Interviewer: The target is the glycine cleavage system H protein from Ectocarpus: MASVAVARFSGALRSGAAVRTMRAFTGPSPSLARTGWLAAGAGNKRCMSTVYAESHEYLTVEGDTAKVGITAFAAKALGDVVFVDLPEVGDELEAGDSFGSVESVKAASDVYSPASGEVLEVNEALTESPGILNEDPMGKGWFIKIKMTEPAPDTLMDPAAYETHCEDSA

The starting design is a 69-residue minibinder: SPGHSERARRRRRMIRKLEKKIANIKVYIARYERALAAAGGKSETLKEDIATLKRLLAETEAELRAARQ

Modelled complex:
Amino acid sequence: MASVAVARFSGALRSGAAVRTMRAFTGPSPSLARTGWLAAGAGNKRCMSTVYAESHEYLTVEGDTAKVGITAFAAKALGDVVFVDLPEVGDELEAGDSFGSVESVKAASDVYSPASGEVLEVNEALTESPGILNEDPMGKGWFIKIKMTEPAPDTLMDPAAYETHCEDSA
Amino acid sequence: SPGHSERARRRRRMIRKLEKKIANIKVYIARYERALAAAGGKSETLKEDIATLKRLLAETEAELRAARQ
């Protein structure tokens, strides 16, 4: 019998940073055609690129592997993080699956994988010291690294689209 | 059987995670209580945050007791 006091709206991180019950009903997602803004041609060795989910997860793709975490916008909205629950190495994820959770002084939220893949690494430093997420969410505060089993979904946002998403959600 | 060993490992991992969460919550309670004292006891936001952390601590301690049974 856990959790009634922790039963926060999971949509807070999915829909934006606020704990409000605002519906994040947006019109059609713009311009994820820019998922292909990686250099033209089928070259391997492409530099890293980062795309974003509407629920504020990021996916930094390098070759067929990717790093997943939550953005600075999401971390700021959460406040001081007390707990991060992450999956195990070898777990298989589908795009959109919840793979873990974050709990802060202000809120608790599930964290969703932007892409399909197998978990290669889990950030043990983050689970030992969750405050890293508040300090450096895009760097040291990564959650998992995955071996992608499918290309990243076309619905993910490039940085410009994500910035607009955050502004519209404020 | 492998099922028993795997289940026992998952249980021990869950216990360690709950213990870590409790430790973290206690650190934040102490930090926020010091901040409230530095503010002369006059921050309603800090009082609310401390109350929330204490409720979360009690819930997490109950989860840990259940996991250990």
């Amino acid at each position: 019998m856990a959790s009634v006091a922790v039963a926060r709206f999971s949509g807070a991180l999915r829909s934006g940073a606020a704990v409000r019950t605002m519906r994040a009903f947006t019109g059609p997602s713009p311009s994820l055609a820019r998922t292909g803004w990686l250099a033209a041609g089928a070259g391997n060795k492409r530099c890293m690129s980062t795309v974003y989910a509407e629920s504020h997860e990021y996916l930094t793709v390098e070759g067929d592997t990717a790093k997943v975490g939550i953005t600075a916008f999401a971390a700021k909205a959460l406040g001081d993080v007390v707990f991060v629950d992450l999956p195990e190495v070898g777990d298989e994820l589908e795009a959109g699956d919840s793979f873990g959770s974050v709990e802060s002084v202000k809120a608790a939220s599930d964290v969703y994988s932007p892409a399909s893949g197998e978990v290669l690494e889990v950030n043990e430093a983050l689970t030992e010291s969750p405050g890293i997420l508040n300090e450096d969410p895009m760097g040291k505060g990564w959650f998992i690294k995955i071996k992608m089993t499918e290309p990243a979904p076309d619905t993910l946002m490039d940085p410009a689209a994500y910035e607009t998403h955050c502004e519209d959600s404020a | 059987s492998p099922g028993h060993s795997e289940r026992a490992r998952r249980r021990r991992r869950m216990i360690r995670k709950l213990e870590k969460k409790i430790a973290n919550i206690k650190v934040y309670i102490a930090r926020y209580e010091r901040a409230l004292a530095a503010a002369g006891g006059k921050s309603e936001t800090l009082k609310e945050d401390i109350a929330t952390l204490k409720r979360l601590l009690a819930e997490t301690e109950a989860e840990l007791r259940a996991a250990r049974q």

Where does it sit?

Designer: Its two helices lie against target strands and loops, where nonpolar Val82, Phe83, Val105 and Pro130 mix with acidic Asp80, Asp85, Glu88, Glu103 and Glu128. Every structure and binding outcome here is computed, not measured. Each mutant is compared with the parent sequence, the best design so far.

Interviewer: What does the replacement K20H do?

Designer: Binder Lys20, in the first helix, forms a salt bridge with target Glu128. Predicted affinity is about the same, so lysine stays. Histidine hydrogen-bonds to that glutamate, perhaps a comparable exchange.

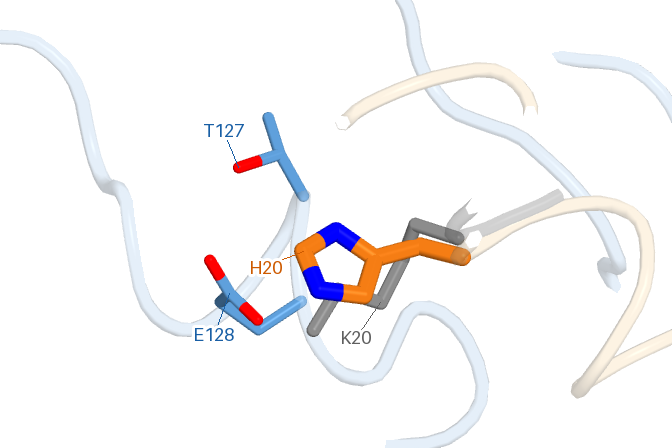
K20H near target Thr127 and Glu128, with the old side chain gray, the new one orange and target residues blue. Dashes in these pictures mark polar contacts in a single prediction; the text goes by what most predictions agree on, which may be fewer bonds.

Interviewer: And Y32M?

Designer: Binder Tyr32 hydrogen-bonds to target Asp80 and touches Val105. Methionine is expected to reduce affinity and is dropped. It still reaches Val105, but the lost hydrogen bond probably matters. Binder Leu56 also leaves target Glu103.

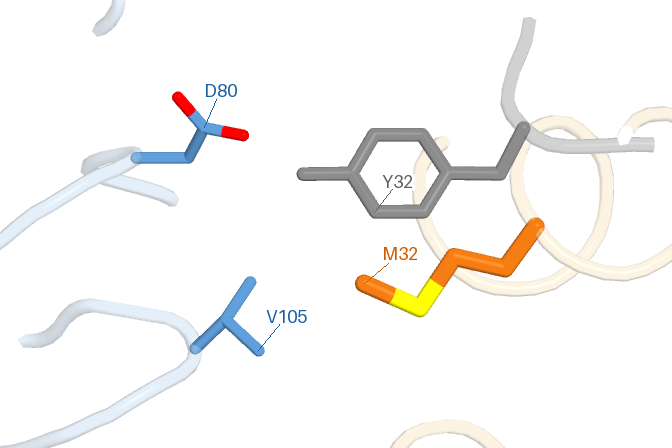
Y32M beside target Asp80 and Val105.

Interviewer: What about Y28L, one turn back?

Designer: Binder Tyr28 rests against target Asp80 and Val82. Leucine is expected to enhance affinity and enters the parent sequence. It keeps both contacts, while binder Arg31 gains a salt bridge to Asp80. The smaller side chain may fit more comfortably.

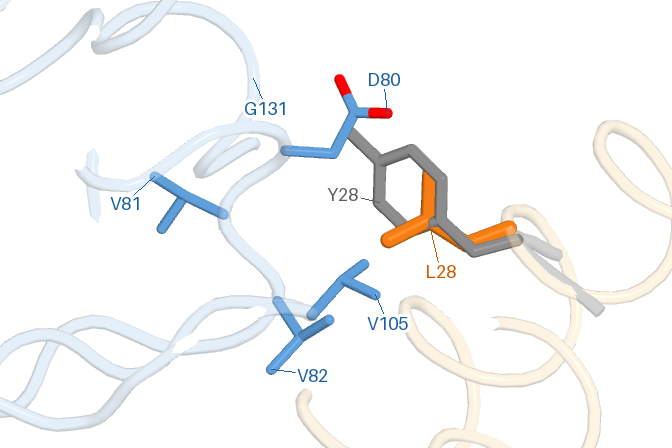
Y28L among target Asp80, Val81, Val82 and Val105.

Interviewer: How does K42R fare?

Designer: Lys42, in the binder's loop, has no stable target contact. Expected affinity hardly moves, and lysine remains. Arginine finds no partner either.

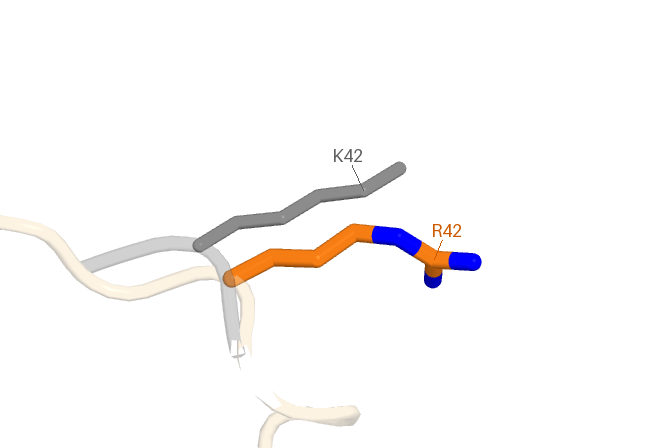
K42R, with no target residue close enough to draw.

Interviewer: What happens with R13L/Y32E/D49N?

Designer: Binder Arg13 pairs with target Glu88, Tyr32 meets target Asp80 and Val105, and Asp49, in the binder's second helix, also touches Val105. The combination is expected to reduce affinity greatly and is discarded. Leu13 and Glu32 disengage, Asn49 moves to target Val82, and the binder shifts, losing contacts from its Asn24 and Leu28. Added negative charge probably suits this acidic surface poorly, though no single replacement can be blamed.

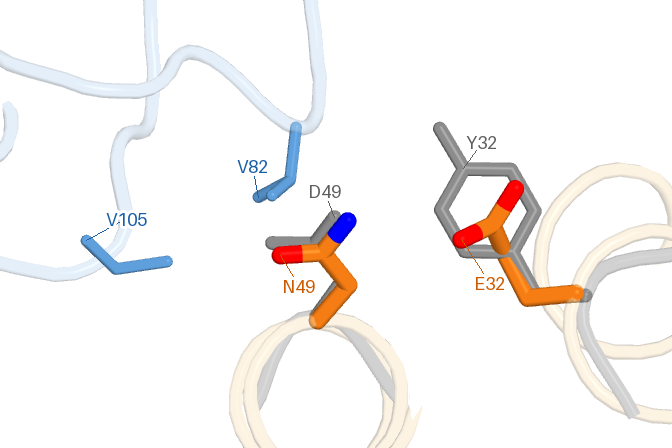
Y32E/D49N near target Val82 and Val105, with the old binder laid onto the new pose.

Interviewer: And K20F?

Designer: Binder Lys20 lies along target Glu128 and pairs with its charge. This replacement is expected to enhance affinity, so it carries forward. Phenylalanine rests on Glu128 without a salt bridge, while binder Asn24 loses its hydrogen bond to target Val82 and binder Leu28 loses touch with that valine. A ring larger than histidine's may cover the glutamate's carbon chain well, but the contacts alone don't explain the gain.

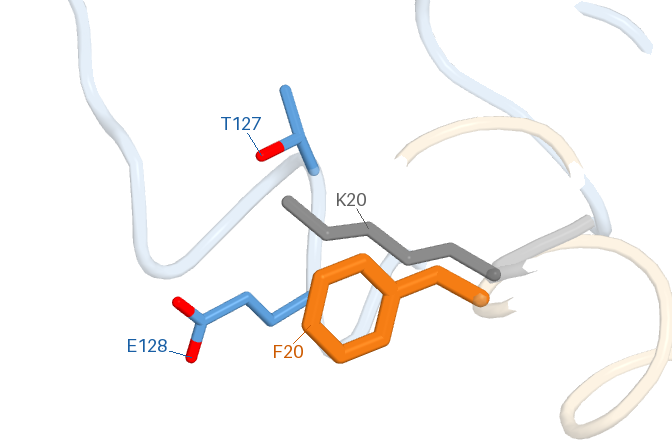
K20F beside target Thr127 and Glu128.

Interviewer: What does D49I do?

Designer: Binder Asp49 touches target Val105. Isoleucine is expected to reduce affinity, so aspartate stays. The new residue also meets Val105, but binder Tyr32 no longer does, suggesting that the branched chain crowds a useful neighbor.

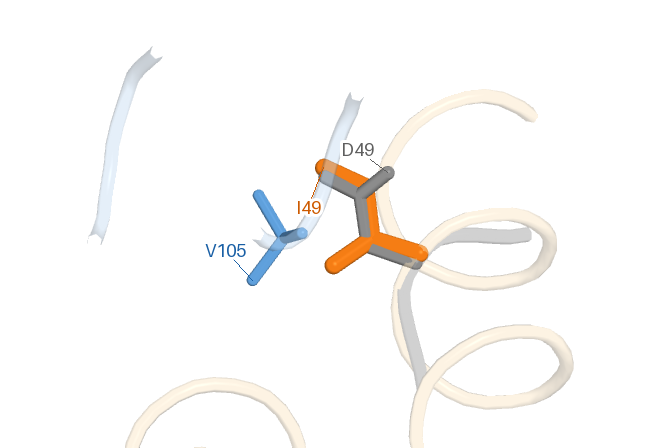
D49I beside target Val105.

Interviewer: How about M14W/N24T/L56M?

Designer: Binder Met14 has no lasting contact, Asn24 touches target Pro130 and hydrogen-bonds to the Glu128 backbone, and binder Leu56 meets target Glu103. Together the replacements are expected to enhance affinity, and all join the parent sequence. Trp14 reaches target Phe83, Thr24 sits against target Val82 and Pro130, and Met56 retains the Glu103 contact. Broader nonpolar coverage is a plausible reason, although the credit cannot be divided.

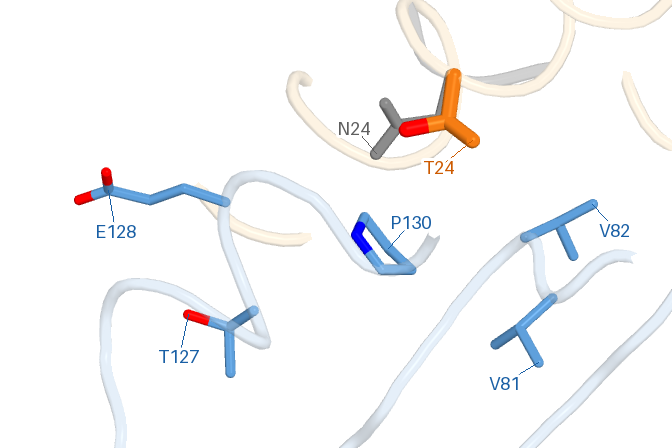
N24T among target Val82, Glu128 and Pro130.

Interviewer: And R10L?

Designer: Binder Arg10 has no regular target partner. No clear affinity change is predicted, so it stays. Leucine touches target Glu88, and binder Arg9 and Arg13 gain salt bridges to target Glu88 and Glu124, respectively. These peripheral contacts may be too exposed to add much.

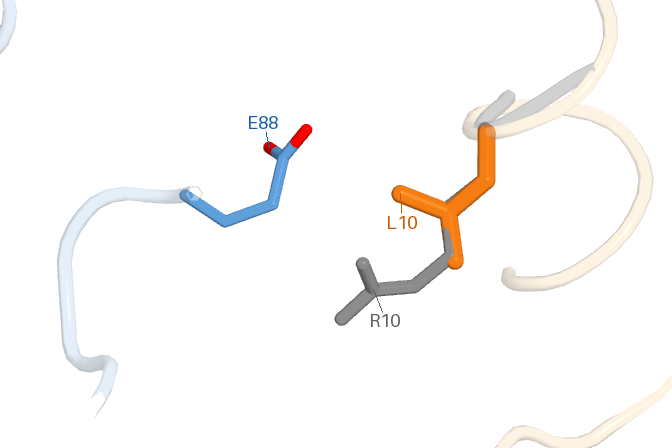
R10L near target Glu88.

Interviewer: What about K17R?

Designer: Binder Lys17 lies across target Phe83, pairs with Asp85 and hydrogen-bonds to the Leu86 backbone. Arginine leaves modelled affinity similar and is not adopted. It trades Phe83 for target Thr127 but preserves both polar interactions, which may suffice.

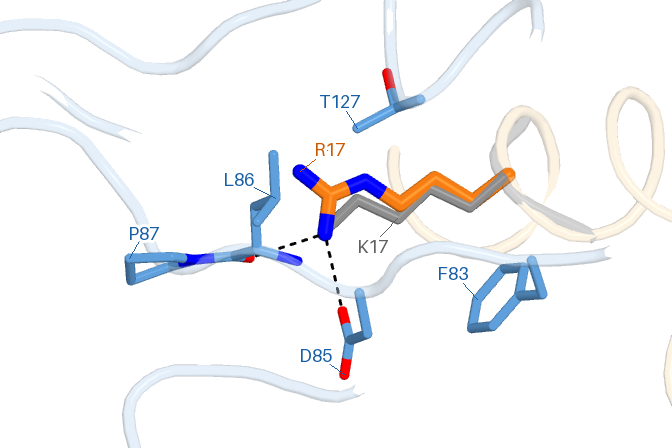
K17R among target Phe83, Asp85, Leu86 and Thr127.

Interviewer: What comes of R7A/F20W/M56L?

Designer: Binder Arg7 has no persistent contact, Phe20 meets target Glu128, and Met56 meets target Glu103. Affinity is expected to hold roughly level, and the parent sequence stands. Ala7 remains unengaged, Trp20 adds target Thr127, and Leu56 only grazes target Glu103 and Ser104. Binder Arg31 pairs with target Asp80. Gains and losses could cancel, or each could be negligible.

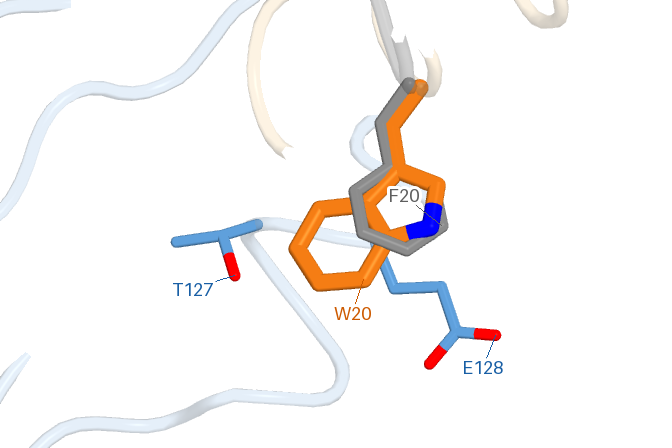
F20W beside target Thr127 and Glu128.

Interviewer: And R10K?

Designer: Binder Arg10 still lacks a stable partner. With predicted affinity essentially unchanged, it is retained. Lysine merely brushes target Glu88, consistent with a position at the edge of the interface.

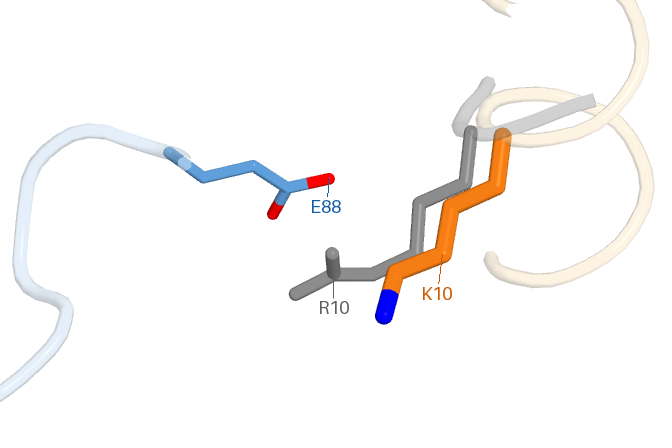
R10K near target Glu88.

Interviewer: How does L28N fare?

Designer: Binder Leu28 rests against target Asp80. The mutant is expected to reduce affinity and is set aside. Asparagine only skims target Asp80, Val81 and Val82, and the binder shifts. Leucine's compact nonpolar shape probably seats better. Binder Arg31 bridges to Asp80 here too, so that pairing alone is no sign of improvement.

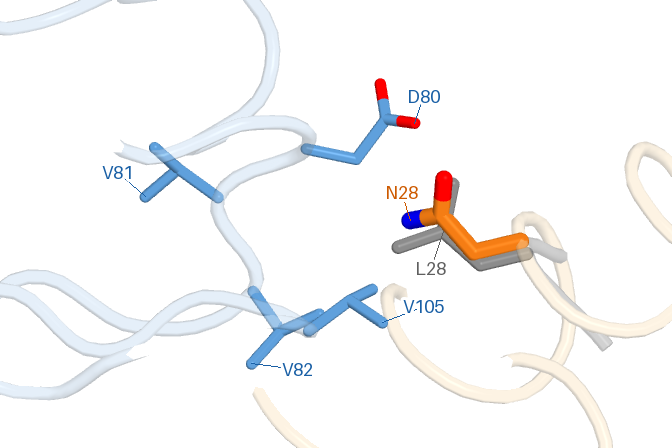
L28N near target Asp80, Val81 and Val82.

Interviewer: What does K21S do?

Designer: Binder Lys21 stretches over target Val82 and Phe83 and forms a salt bridge with Glu103. Shortening it is expected to reduce affinity, so lysine stays. Serine touches Phe83 and hydrogen-bonds to the Val82 backbone, but the salt bridge disappears, the pose moves and binder Thr24 leaves Val82. Both reach and charge seem useful here.

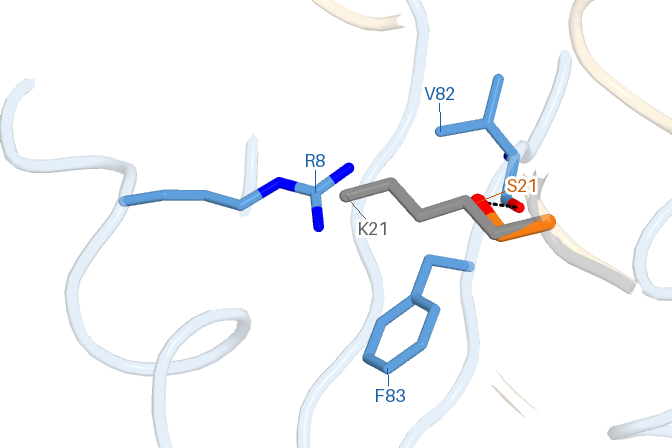
K21S near target Val82 and Phe83, with the old binder laid onto the new pose.

Interviewer: And L53K?

Designer: Leu53, in the binder's second helix, sits against target Val105. Lysine is expected to reduce affinity sharply and is rejected. No reliable bound arrangement emerges, so its contacts are unknown. Burying a charge against valine is a likely cost.

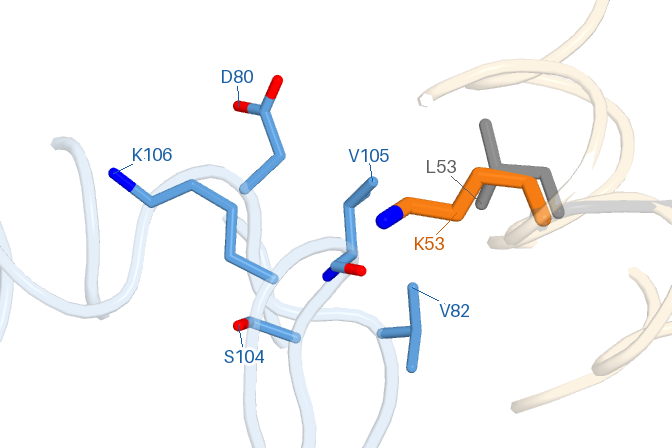
L53K laid onto the earlier design's pose, near target Ser104, Val105 and Lys106.

Interviewer: What about R13K?

Designer: Binder Arg13 makes a salt bridge with target Glu88. The predictions show comparable affinity, and arginine remains. Lysine keeps the bridge, suggesting either positive residue serves, and binder Arg31 again pairs with target Asp80.

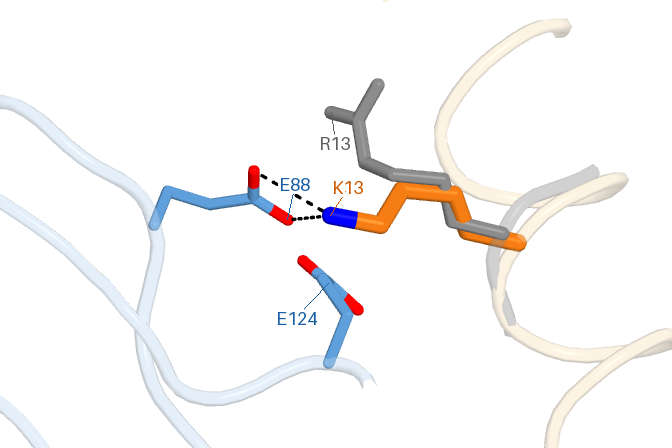
R13K near target Glu88 and Glu124.

Interviewer: What happens with K21P?

Designer: Binder Lys21 engages target Val82, Phe83 and Glu103. Proline is expected to reduce affinity by a wide margin and is not kept. Only its Phe83 contact survives, and the shifted binder loses the contacts of its Trp14 and Lys17 with that ring, though its Arg31 gains target Asp80. Like serine, proline lacks reach and charge, and it probably distorts the helix as well.

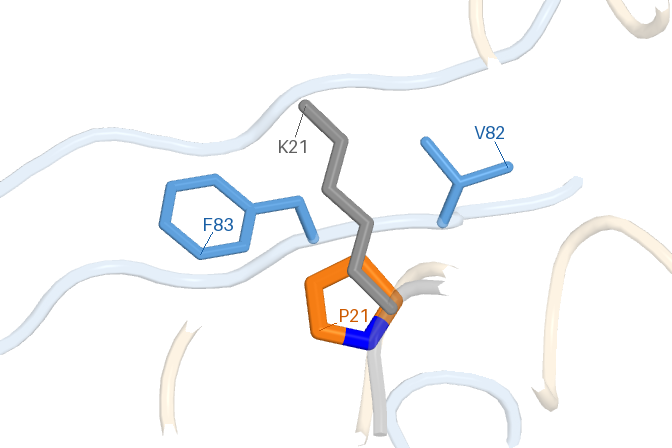
K21P near target Val82 and Phe83, with the old binder laid onto the new pose.

Interviewer: And F20Y?

Designer: Binder Phe20 lies against target Glu128. Little difference in affinity is expected, so phenylalanine stays. Tyrosine makes the same contact, suggesting that the ring matters and the hydroxyl adds little.

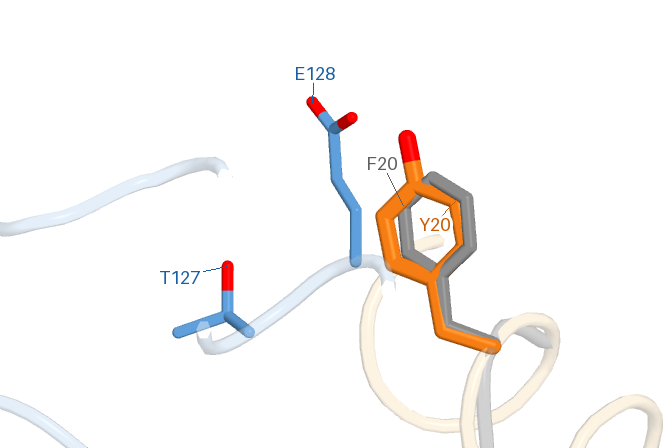
F20Y near target Thr127 and Glu128, with the old binder laid onto the new pose.

Interviewer: Which design is best overall?

Designer: The one carrying M14W/K20F/N24T/Y28L/L56M: SPGHSERARRRRRWIRKLEFKIATIKVLIARYERALAAAGGKSETLKEDIATLKRMLAETEAELRAARQ

Together these replacements are expected to enhance affinity greatly over the start, and the interface is predicted with confidence.

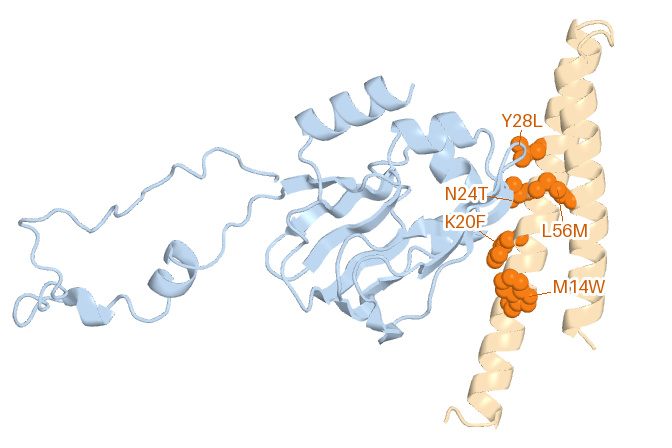
The final complex, with the target pale blue, the binder pale orange and side chains that differ from the start as orange spheres.

Interviewer: What does this target want from a binder?

Designer: The predictions favor nonpolar coverage bordered by long, positive side chains. Binder positions 13, 17 and 21 pair with target Glu88, Asp85 and Glu103, respectively. Lysine or arginine serves at the first two, and lysine is preferred at 21. Binder Leu53 covers target Val105, as does binder Tyr32, whose hydroxyl also reaches target Asp80. Leucine suits binder position 28, and phenylalanine or tyrosine suits 20. Binder Trp14, Thr24 and Met56 are favored as a group, against target Phe83, Val82, Pro130 and Glu103.

On the binder, the predictions argue against lysine at 53, serine or proline at 21, asparagine at 28, isoleucine at 49 and giving up the tyrosine at 32.